Reshaping a nanobody against the flagellar protein FliT

A lone tyrosine stands out on one helical face of FliT, a flagellar protein from an unclassified Dyella. With nearby isoleucines it forms a hydrophobic patch, bordered by glutamates, an aspartate and a few basic side chains.

The target sequence is: MIEQTHIPLELAYELSIKALEAARAGEWDRVQELTPQRDAQLRMGHPPDERSADIVRILIEQNAQLMDLAEQARELVNQQVQQHKYSHRALSAYIASSEEP

The starting nanobody is: QVQLQESGGGLVQAGGSLRLSCAASGGTSRIPGMGWFRQAPGKEREFVAASYRYAASTYYADSVRGRFTISRDNAKNTVYLEMNSLKPEDTAVYYCAAGTRADPDIREPSDYDFWGQGTQVTVSS

The two are predicted to dock like this:
């Protein structure tokens, strides 16, 4: 029987905290680097006890926060892209109209 | 409701050491973040050190890094601050804080739900 320890869950907890810190700093490349490492730790076997349940409960909350931060960042970029598309379209129309004979 | 009790403050000469303790009692046993803040007369409350319940990482203000050590006993819901190489600038009321949020921004006082009454640390030159 393989003895399970809390070390993988504690590592996942650490990686989750670092991912949240990176997300708040806008460092999304680092979030994408850390998330697979966290998930690998989560896939290992864990002791079926209250400590494991408590860590998992916190990790779920942290992941929800991370997903919320990612959605906010995605929406802000979408808004900026729409403004650029509008500005580009308006400038192009102005240039086209000023070239008429 | 969580209650926080600090202890270990006092008067010490510059270069000396103190160890602060903060025990959490009551309410839920789930306290993901605990930390220390301090406030000198006429100044805003500032972050000193903090840790998460299950993370090995610890966080320090630049002014105390290398001199102060935070540690945590999760079984007792107690956080400690070992303060070494104390300077007169460290003179302040030290507050323990605890948060139930999973949010990792432990440097922000507004992210903490519970606060101790504070313990005075005075460092004489």
């Amino acid at each position: 029987m393989i003895e399970q320890t809390h070390i993988p869950l504690e590592l996942a907890y650490e990686l989750s905290i670092k991912a949240l810190e990176a997300a708040r700093a806008g460092e999304w490349d680092r979030v994408q680097e850390l998330t697979p490492q966290r998930d690998a730790q989560l896939r290992m076997g864990h002791p079926p006890d209250e400590r494991s349940a408590d860590i998992v409960r916190i990790l779920i909350e942290q992941n929800a926060q991370l997903m919320d931060l990612a959605e906010q960042a995605r929406e802000l970029v979408n808004q900026q892209v729409q403004q650029h598309k509008y500005s580009h379209r308006a400038l192009s129309a102005y240039i086209a109209s000023s070239e008429e004979p | 409701q969580v209650q926080l009790q600090e202890s270990g403050g006092g008067l010490v000469q510059a270069g000396g050491s103190l160890r602060l303790s903060c025990a959490a009692s009551g309410g839920t046993s789930r306290i993901p973040g605990m930390g220390w803040f301090r406030q000198a007369p006429g100044k805003e409350r500032e972050f000193v050190a903090a840790s998460y319940r299950y993370a090995a990482s610890t966080y320090y203000a630049d002014s105390v890094r290398g001199r102060f050590t935070i540690s945590r006993d999760n079984a007792k819901n107690t956080v400690y601050l070992e303060m070494n190489s104390l300077k007169p600038e460290d003179t302040a009321v030290y507050y323990c804080a605890a948060g139930t949020r999973a949010d990792p921004d432990i440097r922000e006082p507004s992210d903490y739900d519970f606060w101790g009454q504070g313990t005075q640390v005075t460092v004489s030159s």

Residues are numbered sequentially along each chain, not by an antibody scheme. Every structure and outcome here is computed, and none has been confirmed by experiment.

At the start, the binder's CDR2 loop lies across target Tyr13, with CDR1 reaching target Ile58 and Glu61, and CDR3 reaching target Arg24. Each variant is built on and compared with the best design so far, called the template.

Q: Would the S57D/D105E variant bind the target better or worse than the template?

A: Far worse, by prediction. Binder Ser57 in CDR2 hydrogen bonds to target Glu14 and Lys18, while Asp105 in CDR3 only grazes target Arg24. The variant has no reliable pose. An aspartate beside Glu14 could be repelled, but the two replacements cannot be judged separately.

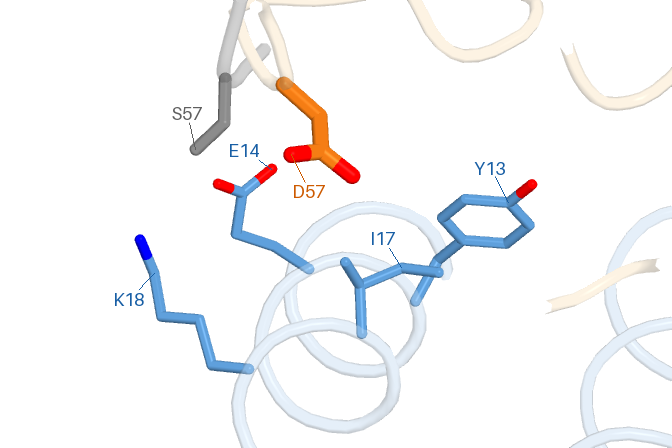
S57D overlaid on the template's pose, with the old side chain gray, the new one orange, and target Tyr13, Glu14, Ile17 and Lys18 blue. In every panel, a dashed line is a polar contact in that particular model; the text counts only contacts that most of the models share.

Q: Would you expect S57R to loosen this binder's hold on the target?

A: Yes, the predicted hold loosens greatly. Arginine might seem a natural partner for target Glu14, yet the binder can no longer be placed with confidence. Binder Ser57 also bonds to Glu14 through the backbone, and so close an approach may leave little room for a long side chain.

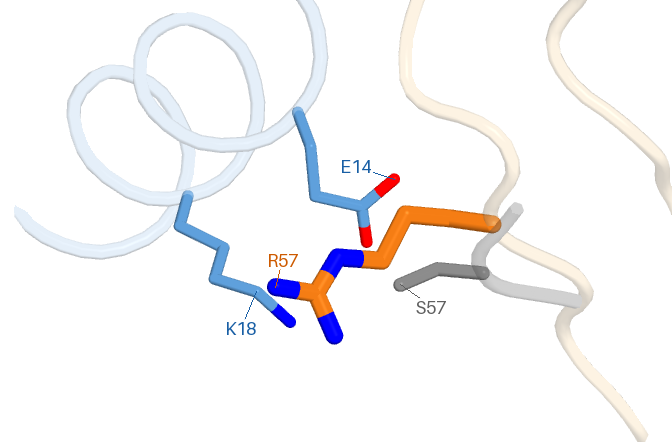
S57R overlaid on the template's pose, beside target Glu14 and Lys18.

Q: Does Y59D disrupt the binder's association with the target?

A: Yes, the modelled association is severely disrupted. Tyr59 in CDR2 rests against target Glu21 and hydrogen bonds to it, whereas the variant finds no clear position. Aspartate lacks the ring's reach and brings a negative charge toward a glutamate, and either could account for the loss.

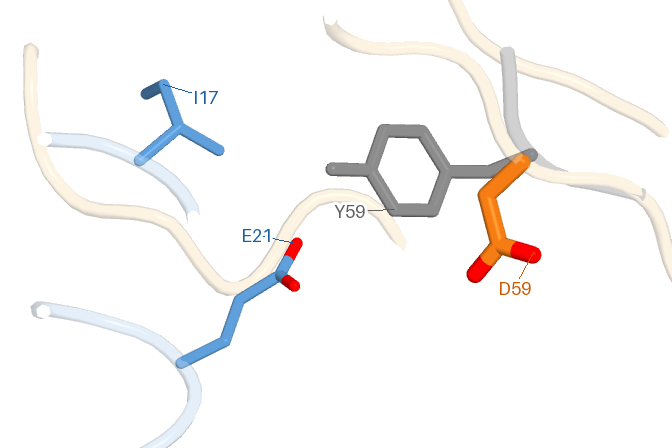
Y59D overlaid on the template's pose, with target Ile17 and Glu21.

Q: Is the S57T variant a stronger binder than the template?

A: No, it is predicted to be about equivalent, so serine stays. Binder Thr57 keeps the backbone and side-chain hydrogen bonds to target Glu14 but drops the bond to target Lys18. A small hydroxyl facing Glu14 appears to be enough.

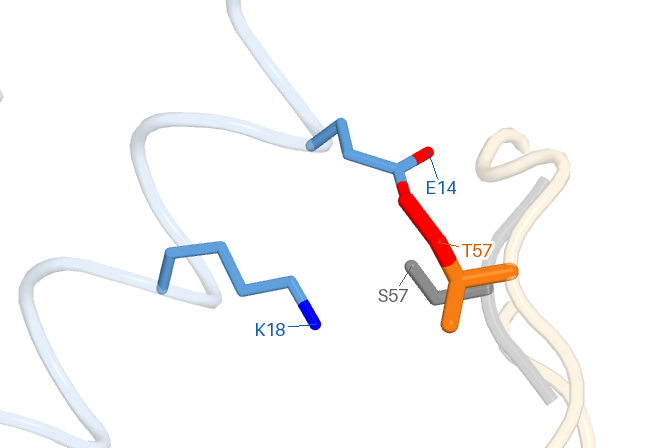
S57T beside target Glu14 and Lys18.

Q: How would binding shift if the binder took on Y52I?

A: It is predicted to weaken sharply. Tyr52 in CDR2 lies against target Tyr13 and Ile17, and with isoleucine no dependable complex emerges. Hydrophobicity alone seems insufficient here, perhaps because a short, branched side chain offers neither tyrosine's flat face nor its polar tip.

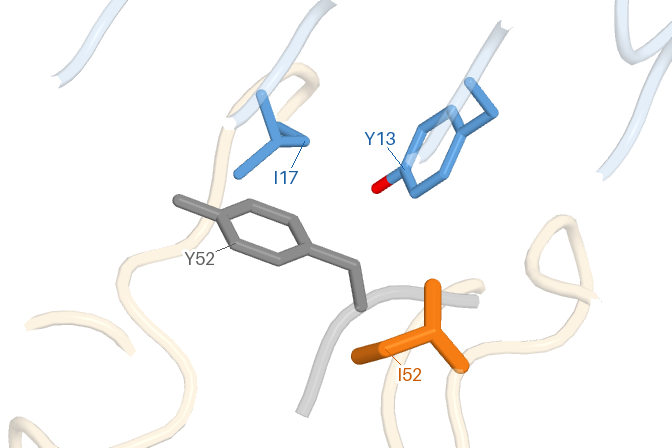
Y52I with target Tyr13 and Ile17.

Q: Would the D105R variant bind better or worse than the template?

A: Much worse, in the prediction. Binder Asp105 makes only glancing contact with target Arg24, but reversing its charge leaves the pose uncertain. Charges act at a distance, so repulsion between the arginines is a plausible cause.

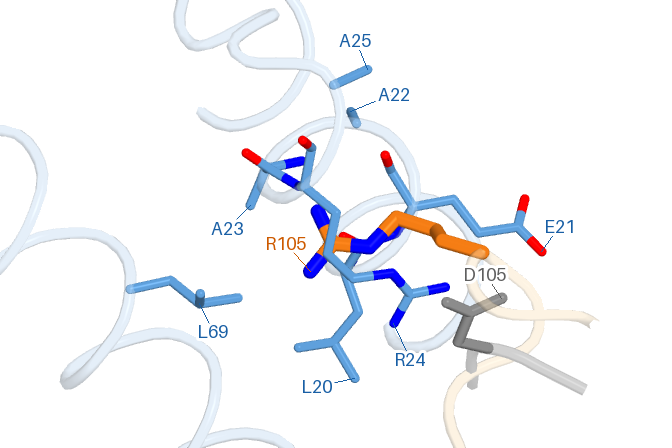
D105R overlaid on the template's pose, near target Leu20 through Ala25 and Leu69.

Q: Would you expect A102S to loosen the binder's hold?

A: Yes, the computed hold is far looser, with no settled pose. Ala102 in CDR3 brushes target Ile17, Ile58, Glu61 and Gln62. Burying a hydroxyl near the isoleucines may be costly, though such light contacts do not really explain so large an effect.

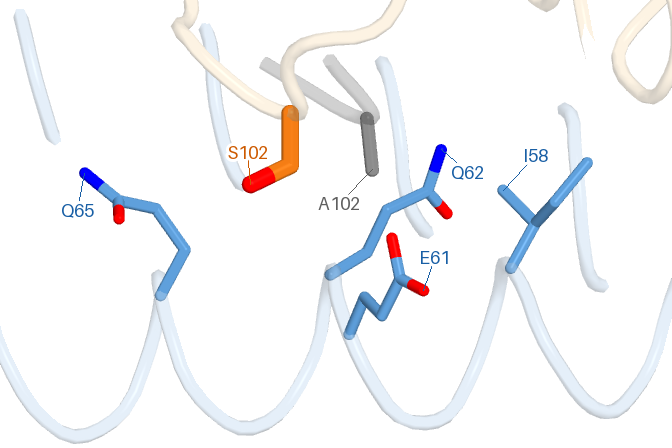
A102S overlaid on the template's pose, with target Ile58, Glu61, Gln62 and Gln65.

Q: Does Y52H disrupt association with the target?

A: Yes, predicted association suffers, though less than with isoleucine. The packing of binder Tyr52 against target Tyr13 and Ile17 again gives way to an uncertain pose. Histidine keeps a flat ring, but it is smaller and more polar, and probably covers this patch less well.

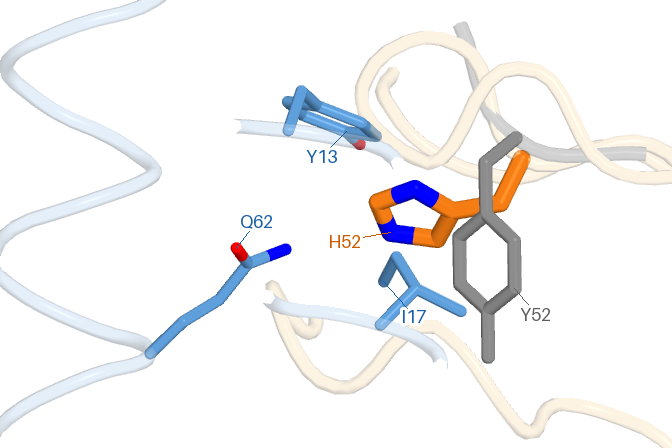
Y52H overlaid on the template's pose, with target Tyr13, Ile17 and Gln62.

Q: Is the Y54F/S57K variant a stronger binder than the template?

A: No, it is predicted to be far weaker. Binder Tyr54 in CDR2 nestles among target Tyr13, Arg51, Asp54, Ile55 and Ile58, and hydrogen bonds to that aspartate. The variant, which cannot be placed reliably, removes this hydroxyl and puts a long cation where binder Ser57 meets target Glu14. The lysine recalls S57R, but either replacement could contribute.

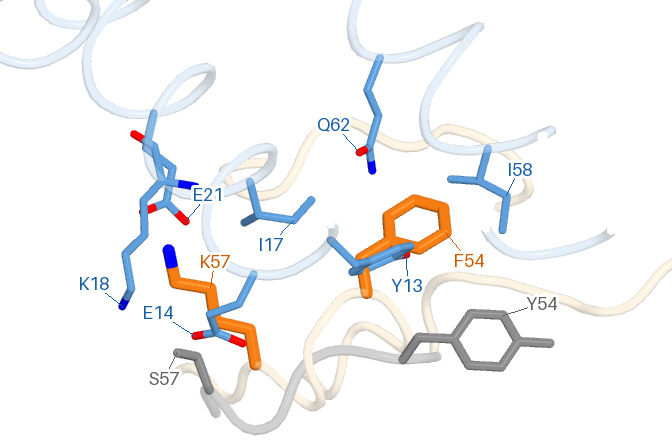
Y54F/S57K overlaid on the template's pose, with target Tyr13, Glu14, Ile17, Lys18, Glu21, Ile58 and Gln62.

Q: How would binding shift with P32L?

A: It is predicted to strengthen, and this variant becomes the template. Pro32 in CDR1 hardly reaches target Tyr13 and Ile58, whereas leucine settles against Ile58, probably extending the hydrophobic cover. The gain comes even though binder Arg53 loses its salt bridge to target Asp54 and binder Ser57 loses its bond to target Lys18.

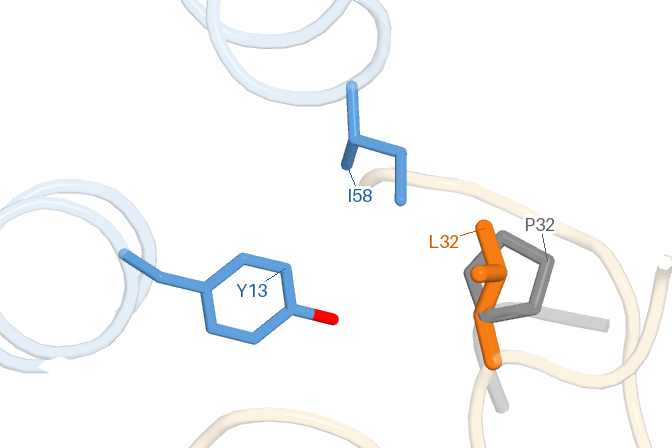
P32L with target Tyr13 and Ile58.

Q: Would the S110G variant bind better or worse than the new template?

A: Neither, as the prediction is about the same, and the template is kept. Position 110 in CDR3 makes no lasting contact with the target as either serine or glycine, which fits the lack of effect.

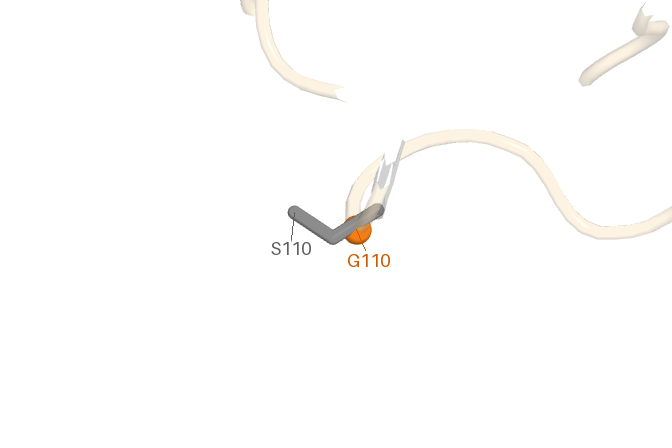
S110G, with no target residue near enough to be drawn.

Q: Would you expect S57T to loosen the hold now that binder Leu32 is in place?

A: No, the modelled hold is essentially unchanged, and serine again stays. Threonine keeps the hydrogen bond to target Glu14 and adds a backbone one, while binder Tyr59 regains its packing and hydrogen bond with target Glu21. These extra contacts bring no clear benefit.

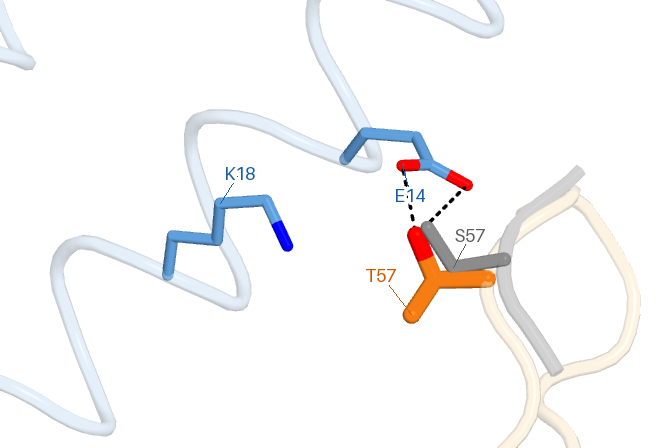
S57T in the Leu32 binder, beside target Glu14 and Lys18.

Q: Does Y52F/R53K disrupt the binder's association with the target?

A: Yes, the prediction is a large disruption. Binder Phe52 only skims target Tyr13, where tyrosine presses on both Tyr13 and Ile17, and binder Ala55 comes off target Glu14. Binder position 53 trades a faint contact with target Tyr13 for faint ones with Arg51 and Asp54. The tyrosine hydroxyl may help seat the loop, but neither replacement is tested alone.

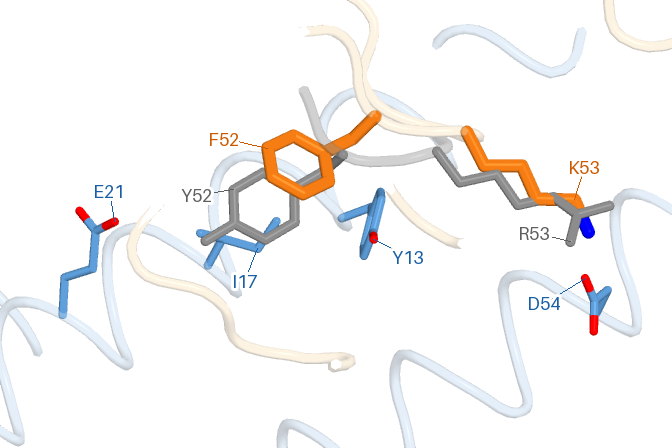
Y52F/R53K with target Tyr13, Ile17, Glu21 and Asp54.

Q: Is the Y54F/S57T variant a stronger binder than the template?

A: No, it is computed to be weaker. Binder Phe54 retains most of the tyrosine's packing but loses both the contact and the hydrogen bond with target Asp54. Binder Thr57 still bonds to target Glu14, and binder Asp103 gains contact with target Leu20. Since S57T alone is neutral on this template, the missing hydroxyl is the likely cause.

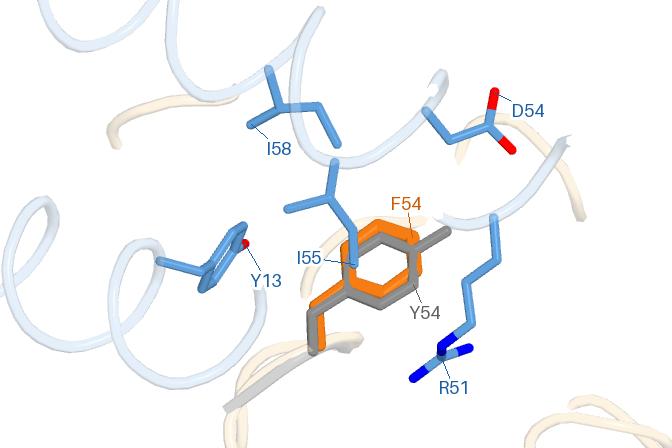
Y54F among target Tyr13, Arg51, Asp54, Ile55 and Ile58.

Q: How would binding shift if the binder took on Y54L?

A: It is expected to weaken greatly, and no convincing pose remains. Leucine cannot hydrogen bond to target Asp54, and it also lacks the ring that spreads across target Tyr13, Arg51, Ile55 and Ile58. The steeper fall than in the Y54F/S57T variant suggests that the ring matters too.

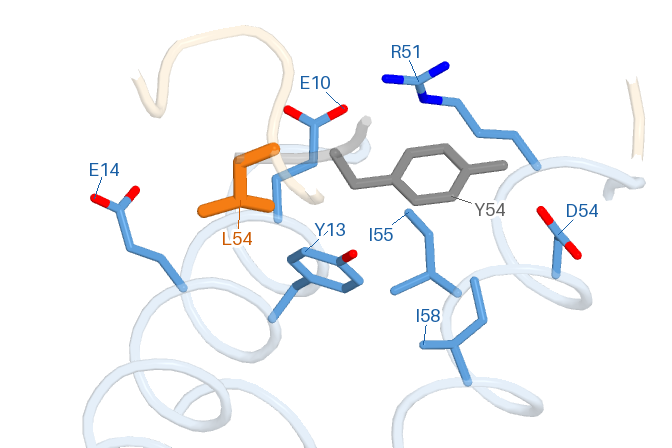
Y54L overlaid on the template's pose, with target Glu10, Tyr13, Glu14, Arg51, Asp54, Ile55 and Ile58.

Q: Would the Y54N variant bind better or worse than the template?

A: Far worse, as modelled, with the binder's position unresolved. Asparagine can donate a hydrogen bond, but it is probably too short to reach target Asp54 as tyrosine does, and too polar for the neighboring isoleucines.

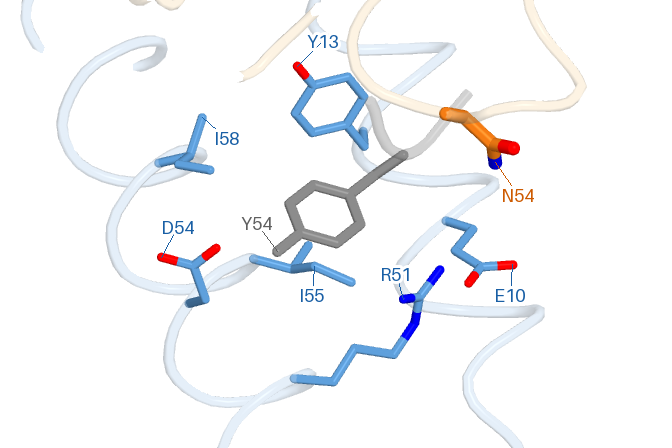
Y54N overlaid on the template's pose, with target Glu10, Tyr13, Arg51, Asp54, Ile55 and Ile58.

Q: Would you expect R53K/P104I to loosen the binder's hold?

A: No, the predicted hold tightens greatly, and both replacements enter the template. Where binder Arg53 only brushes target Tyr13, Lys53 forms a salt bridge with target Asp54. In CDR3, Ile104 touches target Arg24 as lightly as proline does, but binder Arg107 gains a salt bridge to target Glu21. Removing proline may let that loop rearrange. The credit belongs to the pair, especially as R53K also appears in the much poorer Y52F/R53K.

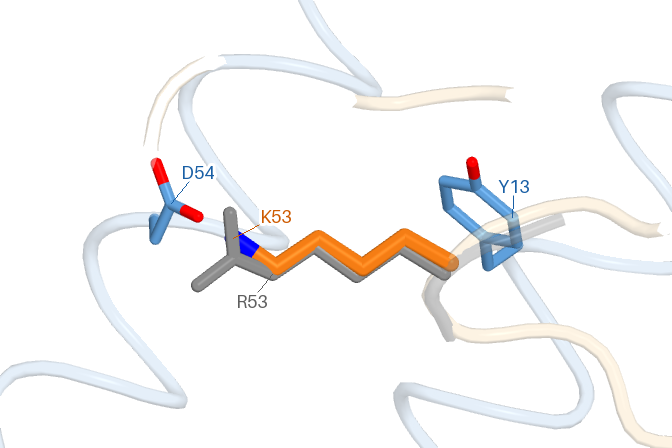
R53K with target Tyr13 and Asp54.

Q: Does A55L/D105Y disrupt association with the target?

A: Yes, computed association is badly disrupted, so the template stands. Leu55 in CDR2 keeps alanine's contacts with target Tyr13 and Glu14 and reaches Glu10. Binder Asp105, which in this template packs and forms a salt bridge with target Arg24, becomes a tyrosine that rests on Arg24 and Glu21 and hydrogen bonds to the latter.

Elsewhere, binder Tyr54 gains a backbone hydrogen bond to target Arg51, binder Ala102 meets target Ile58, and binder Asp111 pairs with target Arg24. However, the salt bridges from binder positions 53 and 105 are gone. Those losses may outweigh the additions, though neither replacement can be singled out.

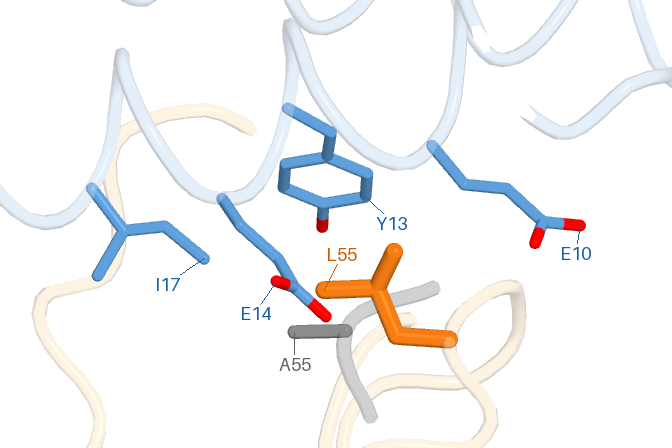
A55L with target Glu10, Tyr13, Glu14 and Ile17.

The best design overall is P32L/R53K/P104I. It is predicted to bind far better than the start, with moderate confidence in the modelled interface.

Its sequence is: QVQLQESGGGLVQAGGSLRLSCAASGGTSRILGMGWFRQAPGKEREFVAASYKYAASTYYADSVRGRFTISRDNAKNTVYLEMNSLKPEDTAVYYCAAGTRADIDIREPSDYDFWGQGTQVTVSS

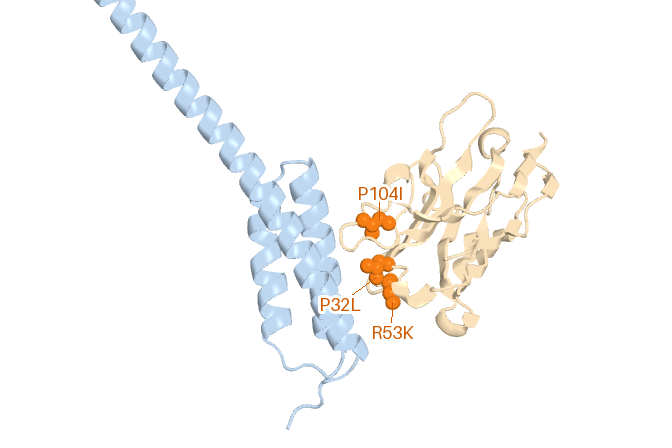
The final complex, with the target pale blue, the binder pale orange and the side chains changed by P32L/R53K/P104I as orange spheres.

What the predictions favor on this face of FliT is a tyrosine-led CDR2 over the hydrophobic patch. Binder Tyr52 covers target Tyr13 and Ile17, while binder Tyr54 combines broad ring packing with a hydrogen bond to target Asp54. Every variant that replaces either fares worse. Beside them, the favored binder keeps a small Ala55, presents serine or threonine at 57 to target Glu14, and uses a leucine at 32 to reach target Ile58.

Around that center, the predictions favor complementary charges: binder Lys53 with target Asp54, binder Asp105 with target Arg24, and binder Arg107 with target Glu21, an arrangement seen when Lys53 and Ile104 come together. They argue against giving the binder a charged residue at 57, an aspartate at 59, a serine at 102 or an arginine at 105. They also caution against adding bulk just to gain contacts, since A55L/D105Y makes new ones and is still predicted to bind far worse.